# Editing a nanobody against a Roseateles PEP-CTERM protein

The target was the PEP-CTERM protein-sorting domain-containing protein from Roseateles.

Target sequence: MMFRKTTLALALGLASLAAQAASFNFNGQLDAGPLLGQSFSGQYSYADAALGGVGSESLSLTSFSLSFLGHNYGLADASLAPTADFQDGVFLGLSYQYASPTAQLNMTSGSFDASDAYLKYQPTSGIESSGAYAISAVPEPSSWALSLAGLLALGMLVRRRQA

Starting nanobody, numbered sequentially along its chain: EVQLVESGGGLVQAGGSLRLSCAASGFTFSDYAMGWYRQAPGKQRVVVASISDVGYTKYPDSVKGRFTISRDNAKNTVYLQMNSLKPEDTAVYYCAKIDHIYGLSEKHWGQGTQVTVSS

In silico complex, binder last:
């Protein structure tokens, strides 16, 4: 923050930052392979203003988490920067890649919407498993509730950089 | 070099069937999603079927139940079975390699095959 301002100014800054990203949850189950029936879930976000709405667009994620088989996967674990993929403003799904000595995990976007977007898990030794996922938007609180949440977050736990 | 060669187009009466084939070369076929697209005169190219590398298929409502995409990874070939054809299905049909490279989504196209459905 370039300004030396009161706590009220910091609360307004937090409210502004909270409005910058589109946030979503995803949930899925594997429907093919040896891990059929196993669940996975997570969340992602991207900068709301980055979406142009024309042509093919892959937007870098500003946050990402995936919970699968008792492991947590994040932005730092990806082999390349993960993206939310779009065609003419229509969401196609996520691109995420992870590799370890024991397995590869990929999320791949769909053809013309997200209904055929999927997660694929390939053990180094074994048969792959895969499953589609569904997206839901994170509900936005009211302007009053957002202002209160910003004040509480600022006063308690939030480690914020100047935005 | 990526090459996609469509075949199986032609003239057919309404209610008839055609099976399109697309022979692929120049890439590891089993690693990529494939699709069938069509372009009617004066219109944009639109998807009519897709199949992921893991076998998920997708169709728009206009062809669902009538068109079936399949792939044979041993032959590097993708197929489109088109049943109950309508005059509205008249178009040039294109095979596509759908390249979901990390952070980039691209398509590579074949030459196209004409499908004409007479009323």
């Amino acid at each position: 923050m370039m300004f030396r301002k009161t706590t009220l100014a910091l609360a307004l800054g937090l409210a502004s930052l909270a409005a910058q990203a589109a946030s979503f949850n995803f949930n899925g189950q594997l429907d093919a392979g040896p891990l059929l029936g196993q669940s996975f879930s997570g969340q992602y976000s991207y900068a709301d203003a980055a979406l142009g709405g024309v042509g093919s667009e892959s937007l870098s994620l500003t946050s990402f988490s995936l919970s699968f088989l008792g492991h947590n996967y994040g932005l730092a674990d990806a082999s390349l920067a993960p993206t939310a993929d779009f065609q003419d403003g229509v969401f196609l799904g996520l691109s995420y890649q992870y590799a370890s000595p024991t397995a590869q995990l990929n999320m791949t976007s769909g053809s013309f919407d997200a209904s055929d977007a999927y997660l694929k898990y390939q053990p180094t030794s074994g048969i792959e498993s895969s499953g589609a996922y569904a997206i839901s938007a994170v509900p936005e609180p009211s302007s009053w509730a957002l202002s209160l949440a910003g004040l509480l977050a600022l006063g308690m736990l939030v480690r914020r950089r100047q935005a | 070099e990526v090459q996609l060669v469509e075949s199986g187009g032609g003239l057919v009466q309404a209610g008839g069937s055609l099976r399109l084939s697309c022979a692929a070369s120049g890439f590891t076929f089993s690693d990529y999603a494939m699709g069938w697209y069509r372009q009617a005169p004066g219109k944009q190219r639109v998807v009519v079927a897709s199949i992921s590398d893991v076998g998920y298929t997708k169709y728009p409502d206009s062809v669902k139940g009538r068109f079936t995409i399949s792939r044979d990874n041993a032959k590097n070939t993708v197929y489109l079975q088109m049943n109950s054809l309508k005059p509205e299905d008249t178009a040039v049909y294109y095979c596509a390699k759908i390249d979901h490279i990390y952070g980039l989504s691209e398509k590579h196209w074949g030459q196209g095959t004409q499908v004409t459905v007479s009323s």

All structures and binding outcomes here were computed, with no measurements behind them.

## Trial 1: Y56N

Consider Y56N, in the binder's CDR2, which tended to worsen predicted binding relative to the starting design. Asparagine replaced a large aromatic side chain with a short amide. Neither design could be placed reliably on the target, so contacts could not explain the loss. Y56 stayed.

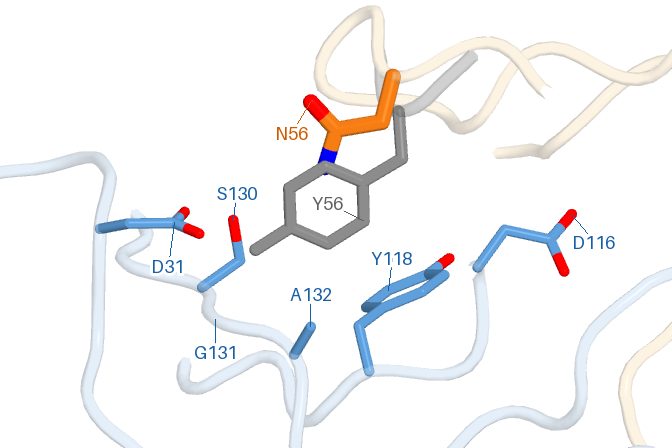
Y56N, with the old side chain gray, the new one orange, and target residues including D31, Y118 and S130 blue. Dashes in these pictures mark polar contacts in a single prediction; the text counts only contacts that most of the models share.

## Trial 2: K58N

Taken alone, K58N in CDR2 was predicted to bind far more tightly than the starting design. A credible pose emerged, in which N58 rested against target F112 and D116 and hydrogen-bonded to D113, S115 and D116. Lysine might have seemed a natural partner for this acidic loop, but a compact amide, able to both donate and accept hydrogen bonds, apparently fitted better. This became the best design so far.

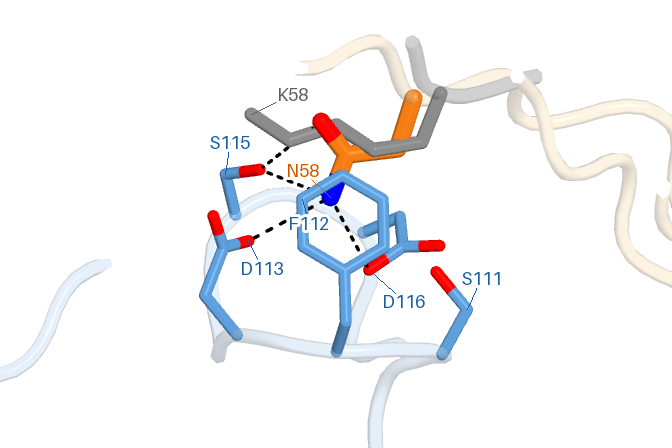
K58N with target S111, F112, D113, S115 and D116.

## Trial 3: Y102R

Y102R, in CDR3, was likely a wash for predicted binding. Tyrosine had lain against target L80, A81, P82, S95 and Q97, with backbone-mediated hydrogen bonds to S58 and Q97. Arginine found no lasting partner. Binder G103 also lost its backbone bond to target D85, while binder L104 gained contact with target S58. The tyrosine's contacts therefore seemed dispensable or replaceable. The edit was not kept.

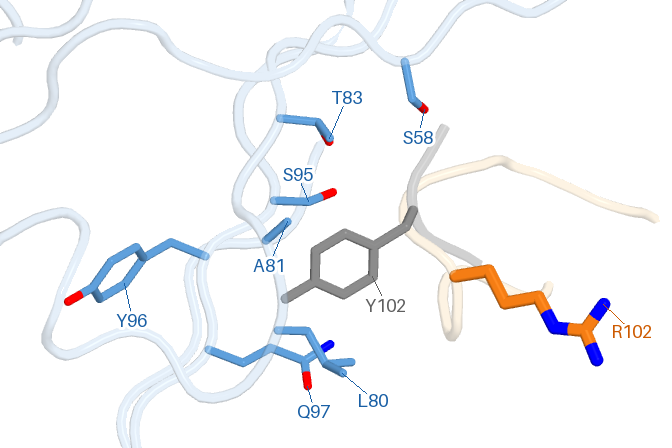
Y102R with target S58, L80, A81, S95 and Q97.

## Trial 4: Y56R

Y56R seemed not to matter for computed binding. Tyrosine had touched target D31, Y118, S130 and G131, hydrogen-bonding to all but Y118. Arginine formed a salt bridge with D31 and lay along Y118, G131 and A132, plausibly trading one polar anchor for another. Hydrogen bonds also shifted around binder Y102 and G103. Y56 was retained.

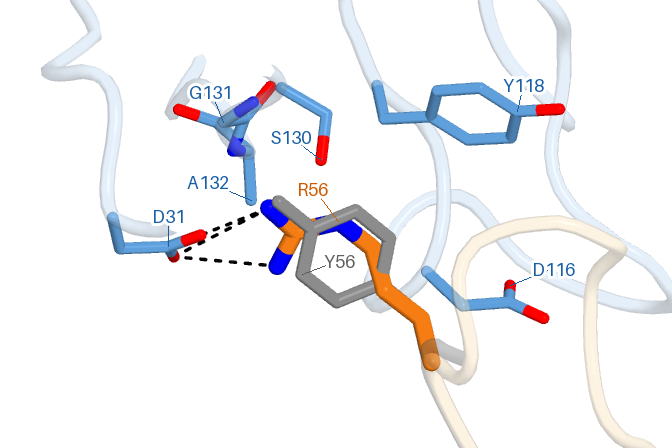
Y56R with target D31, Y118, G131 and A132.

## Trial 5: S50L+Y102F+S105G

Consider S50L+Y102F+S105G, which tended to weaken modelled binding. In CDR2, leucine exchanged serine's hydrogen bond to target S111 for packing against S111 and F112. In CDR3, F102 left the tyrosine's site for target D85 and L92, and G105 gave up a faint contact with target S56. Each edit removed a hydroxyl, so lost hydrogen bonding may have contributed, but none could be blamed individually. All were discarded.

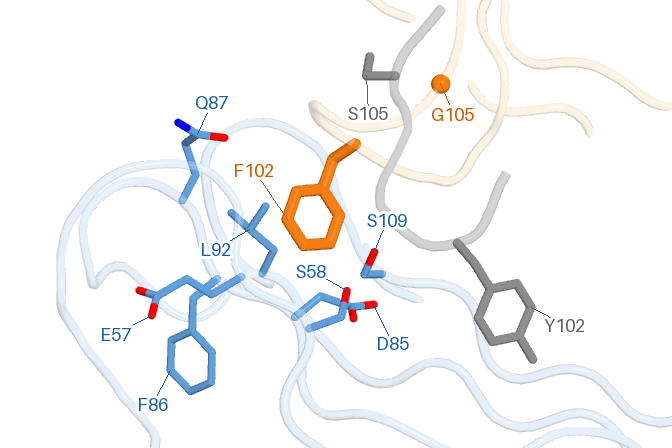
Y102F and S105G, with the old binder laid onto the new pose, and target S58, D85 and L92.

## Trial 6: N58F

On its own, N58F was predicted to bind far less tightly than the best design so far. The binder no longer had a dependable pose. Phenylalanine's ring could not reproduce asparagine's hydrogen bonds to target D113, S115 and D116, which suggested that these helped to seat the nanobody. N58 stayed.

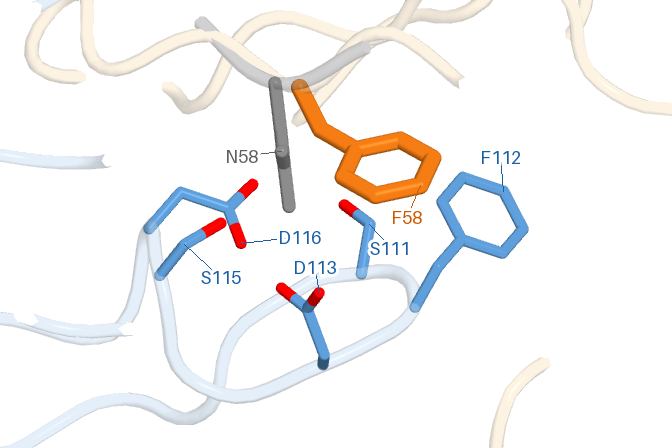
N58F with target F112, D113, S115 and D116.

## Trial 7: N58H

N58H was likely a large setback for predicted binding. Histidine preserved the contact with target F112 and the hydrogen bonds to D113 and S115, but lost both packing and bonding with D116. Polarity alone appeared insufficient: the loop probably required the amide's size and geometry too. The edit was dropped.

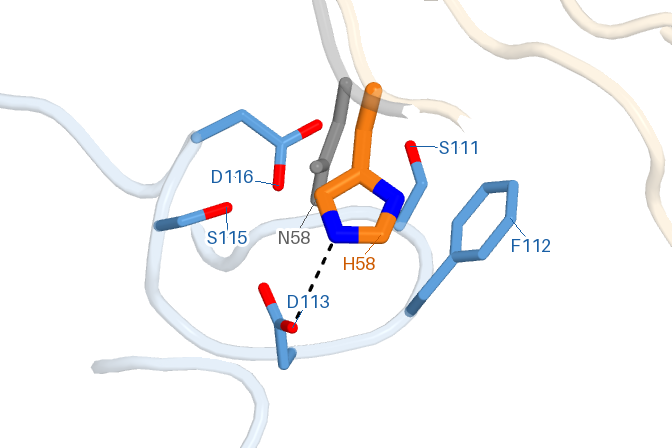
N58H with target F112, D113, S115 and D116.

## Trial 8: H100Q

H100Q, in CDR3, seemed to make no real difference to modelled binding. Histidine had only grazed target S109, G110 and S111, whereas glutamine hydrogen-bonded to the G110 backbone. That bond may merely have repaid the cost of removing water from the polar groups. The edit was not carried forward.

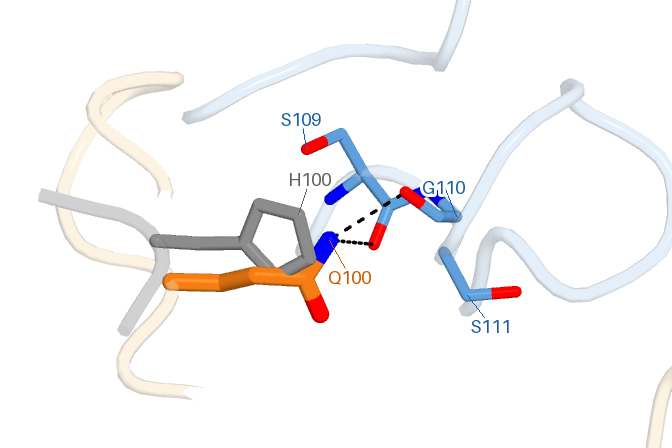
H100Q with target S109, G110 and S111.

## Trial 9: Y56A+H100T+Y102W

Consider Y56A+H100T+Y102W, which sharply worsened predicted binding. A56 lost the tyrosine's network with target D31, Y118, S130 and G131, and only brushed D116. T100 made glancing contacts, while W102 still lay against target L80, S95 and Q97. Truncating binder position 56 was a plausible cause, though this trial did not isolate it. The combination was rejected.

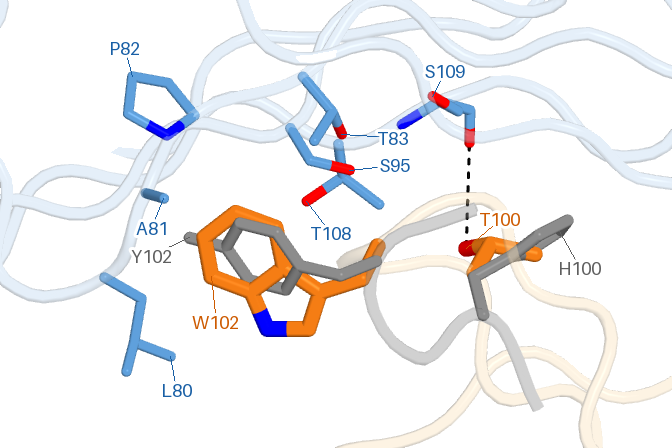
Y102W and H100T with target L80, S95, T108 and S109.

## Trial 10: Y56F

Taken alone, Y56F was expected to bind less tightly than the best design so far. The ring still sat against target D31, Y118 and G131, and now A132, but the hydrogen bonds to D31, S130 and G131 vanished. Since arginine had been tolerated and the short asparagine had not, this position seemed to need a polar tip with enough reach to engage D31. Y56 remained.

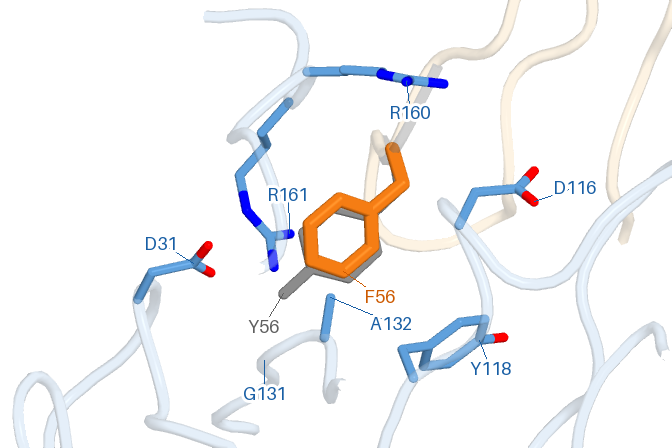
Y56F with target D31, Y118, G131 and A132.

## Trial 11: H100K

H100K was likely an improvement in predicted binding. Where histidine had made only light contact, lysine hydrogen-bonded to target S109 and the G110 backbone. Glutamine had bonded to G110 alone without benefit, so the S109 bond or the positive charge may have made the difference. The gain came despite lost hydrogen bonds at binder Y102 and G103. H100K joined K58N in the best design so far.

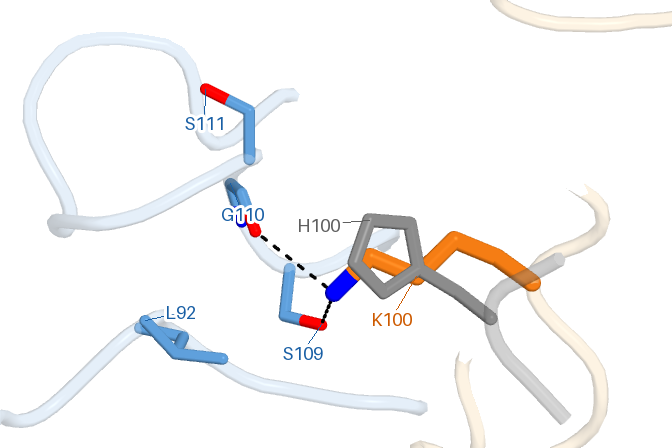
H100K with target L92, S109, G110 and S111.

## Trial 12: A33F+T57I+Y102R

A33F+T57I+Y102R seemed to help computed binding. In CDR1, alanine had lacked a stable contact, while F33 reached target T108, G110, S111 and Y118. In CDR2, I57 lost threonine's marginal contact with target D116. R102 exchanged packing against target L80 for a backbone hydrogen bond to S58.

Filling empty space with an aromatic ring was an appealing explanation, especially as Y102R had been neutral in an earlier background, but A33F was never tested alone. All three edits were carried forward.

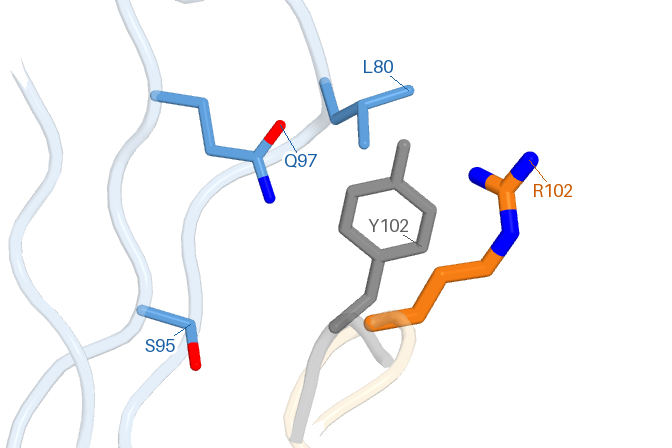
Y102R with target L80, S95 and Q97.

## Trial 13: N58Y

Consider N58Y, which greatly weakened modelled binding. Tyrosine kept only the contact with target F112, losing the bonds to D113 and S115 and the packing against D116. Binder P60, R102 and L104 lost contacts as well. As with the other rings tried here, bulk probably prevented a close polar fit to the loop. N58 was retained.

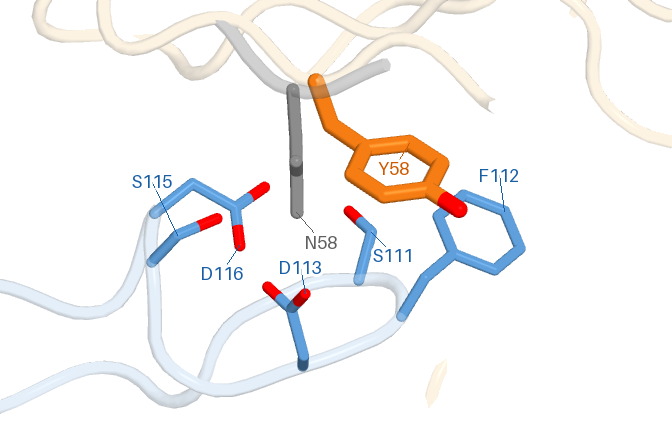
N58Y with target F112, D113, S115 and D116.

## Trial 14: K100L

By itself, K100L was predicted to bind less tightly than the best design so far. Lysine had rested against target T108 and S109 while hydrogen-bonding to S109 and G110. Leucine merely skimmed these residues, presumably because it was shorter and had no polar end. K100 stayed.

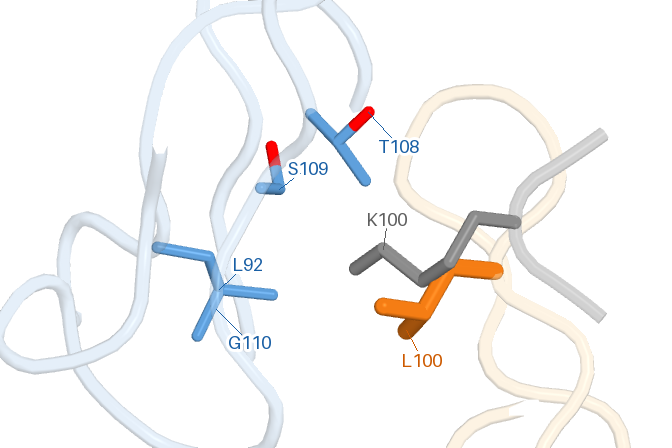
K100L with target L92, T108, S109 and G110.

## Trial 15: Y56R

Y56R, tried in the newer background, was again likely a wash for predicted binding. A salt bridge with target D31 replaced tyrosine's hydrogen bonds to D31 and the G131 and A132 backbone, while packing against D116, Y118 and G131 persisted. This supported the inference that either long, polar-tipped residue could serve. The edit was not adopted.

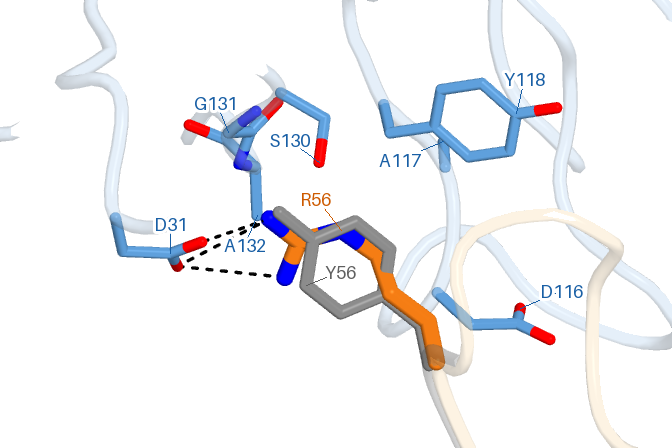
Y56R with target D31, D116, Y118, G131 and A132.

## The design with A33F+T57I+K58N+H100K+Y102R

The best design overall came from trial 12. It had a confidently modelled interface and was predicted to bind far better than the start.

Final sequence: EVQLVESGGGLVQAGGSLRLSCAASGFTFSDYFMGWYRQAPGKQRVVVASISDVGYINYPDSVKGRFTISRDNAKNTVYLQMNSLKPEDTAVYYCAKIDKIRGLSEKHWGQGTQVTVSS

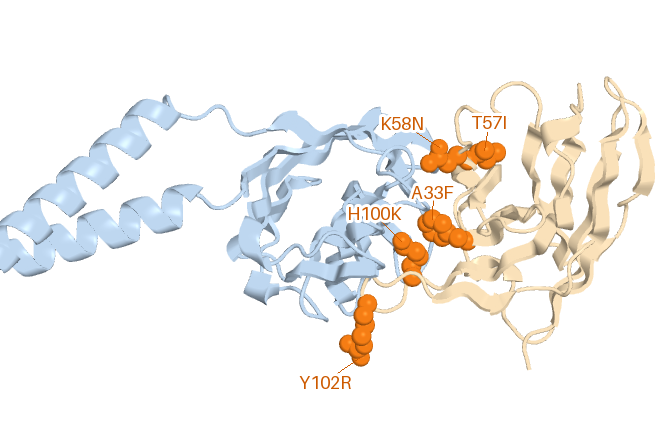
The final complex, with the target pale blue, the binder pale orange, and side chains that differ from the start as orange spheres.

## What this target wanted from a binder

Above all, the predictions favored asparagine at binder position 58, hydrogen-bonded to the target loop from F112 to D116. At binder position 56 they favored tyrosine or arginine, reaching target D31 while lying against Y118. At binder position 100 they favored lysine, bonded to target S109 and G110. An aromatic ring at binder position 33 looked useful, though only tested in combination, while position 102 accepted tyrosine or arginine.

Other binder residues completed the modelled interface without being tested individually. V47 and P60 met target F112, S50 bonded to target S111, D53 and V54 engaged target Y118 and K120, and G103 and L104 met the target strand from S56 to S58.

The predictions argued against lysine or rings at binder position 58, short or nonpolar side chains at 56, and leucine in place of lysine at 100.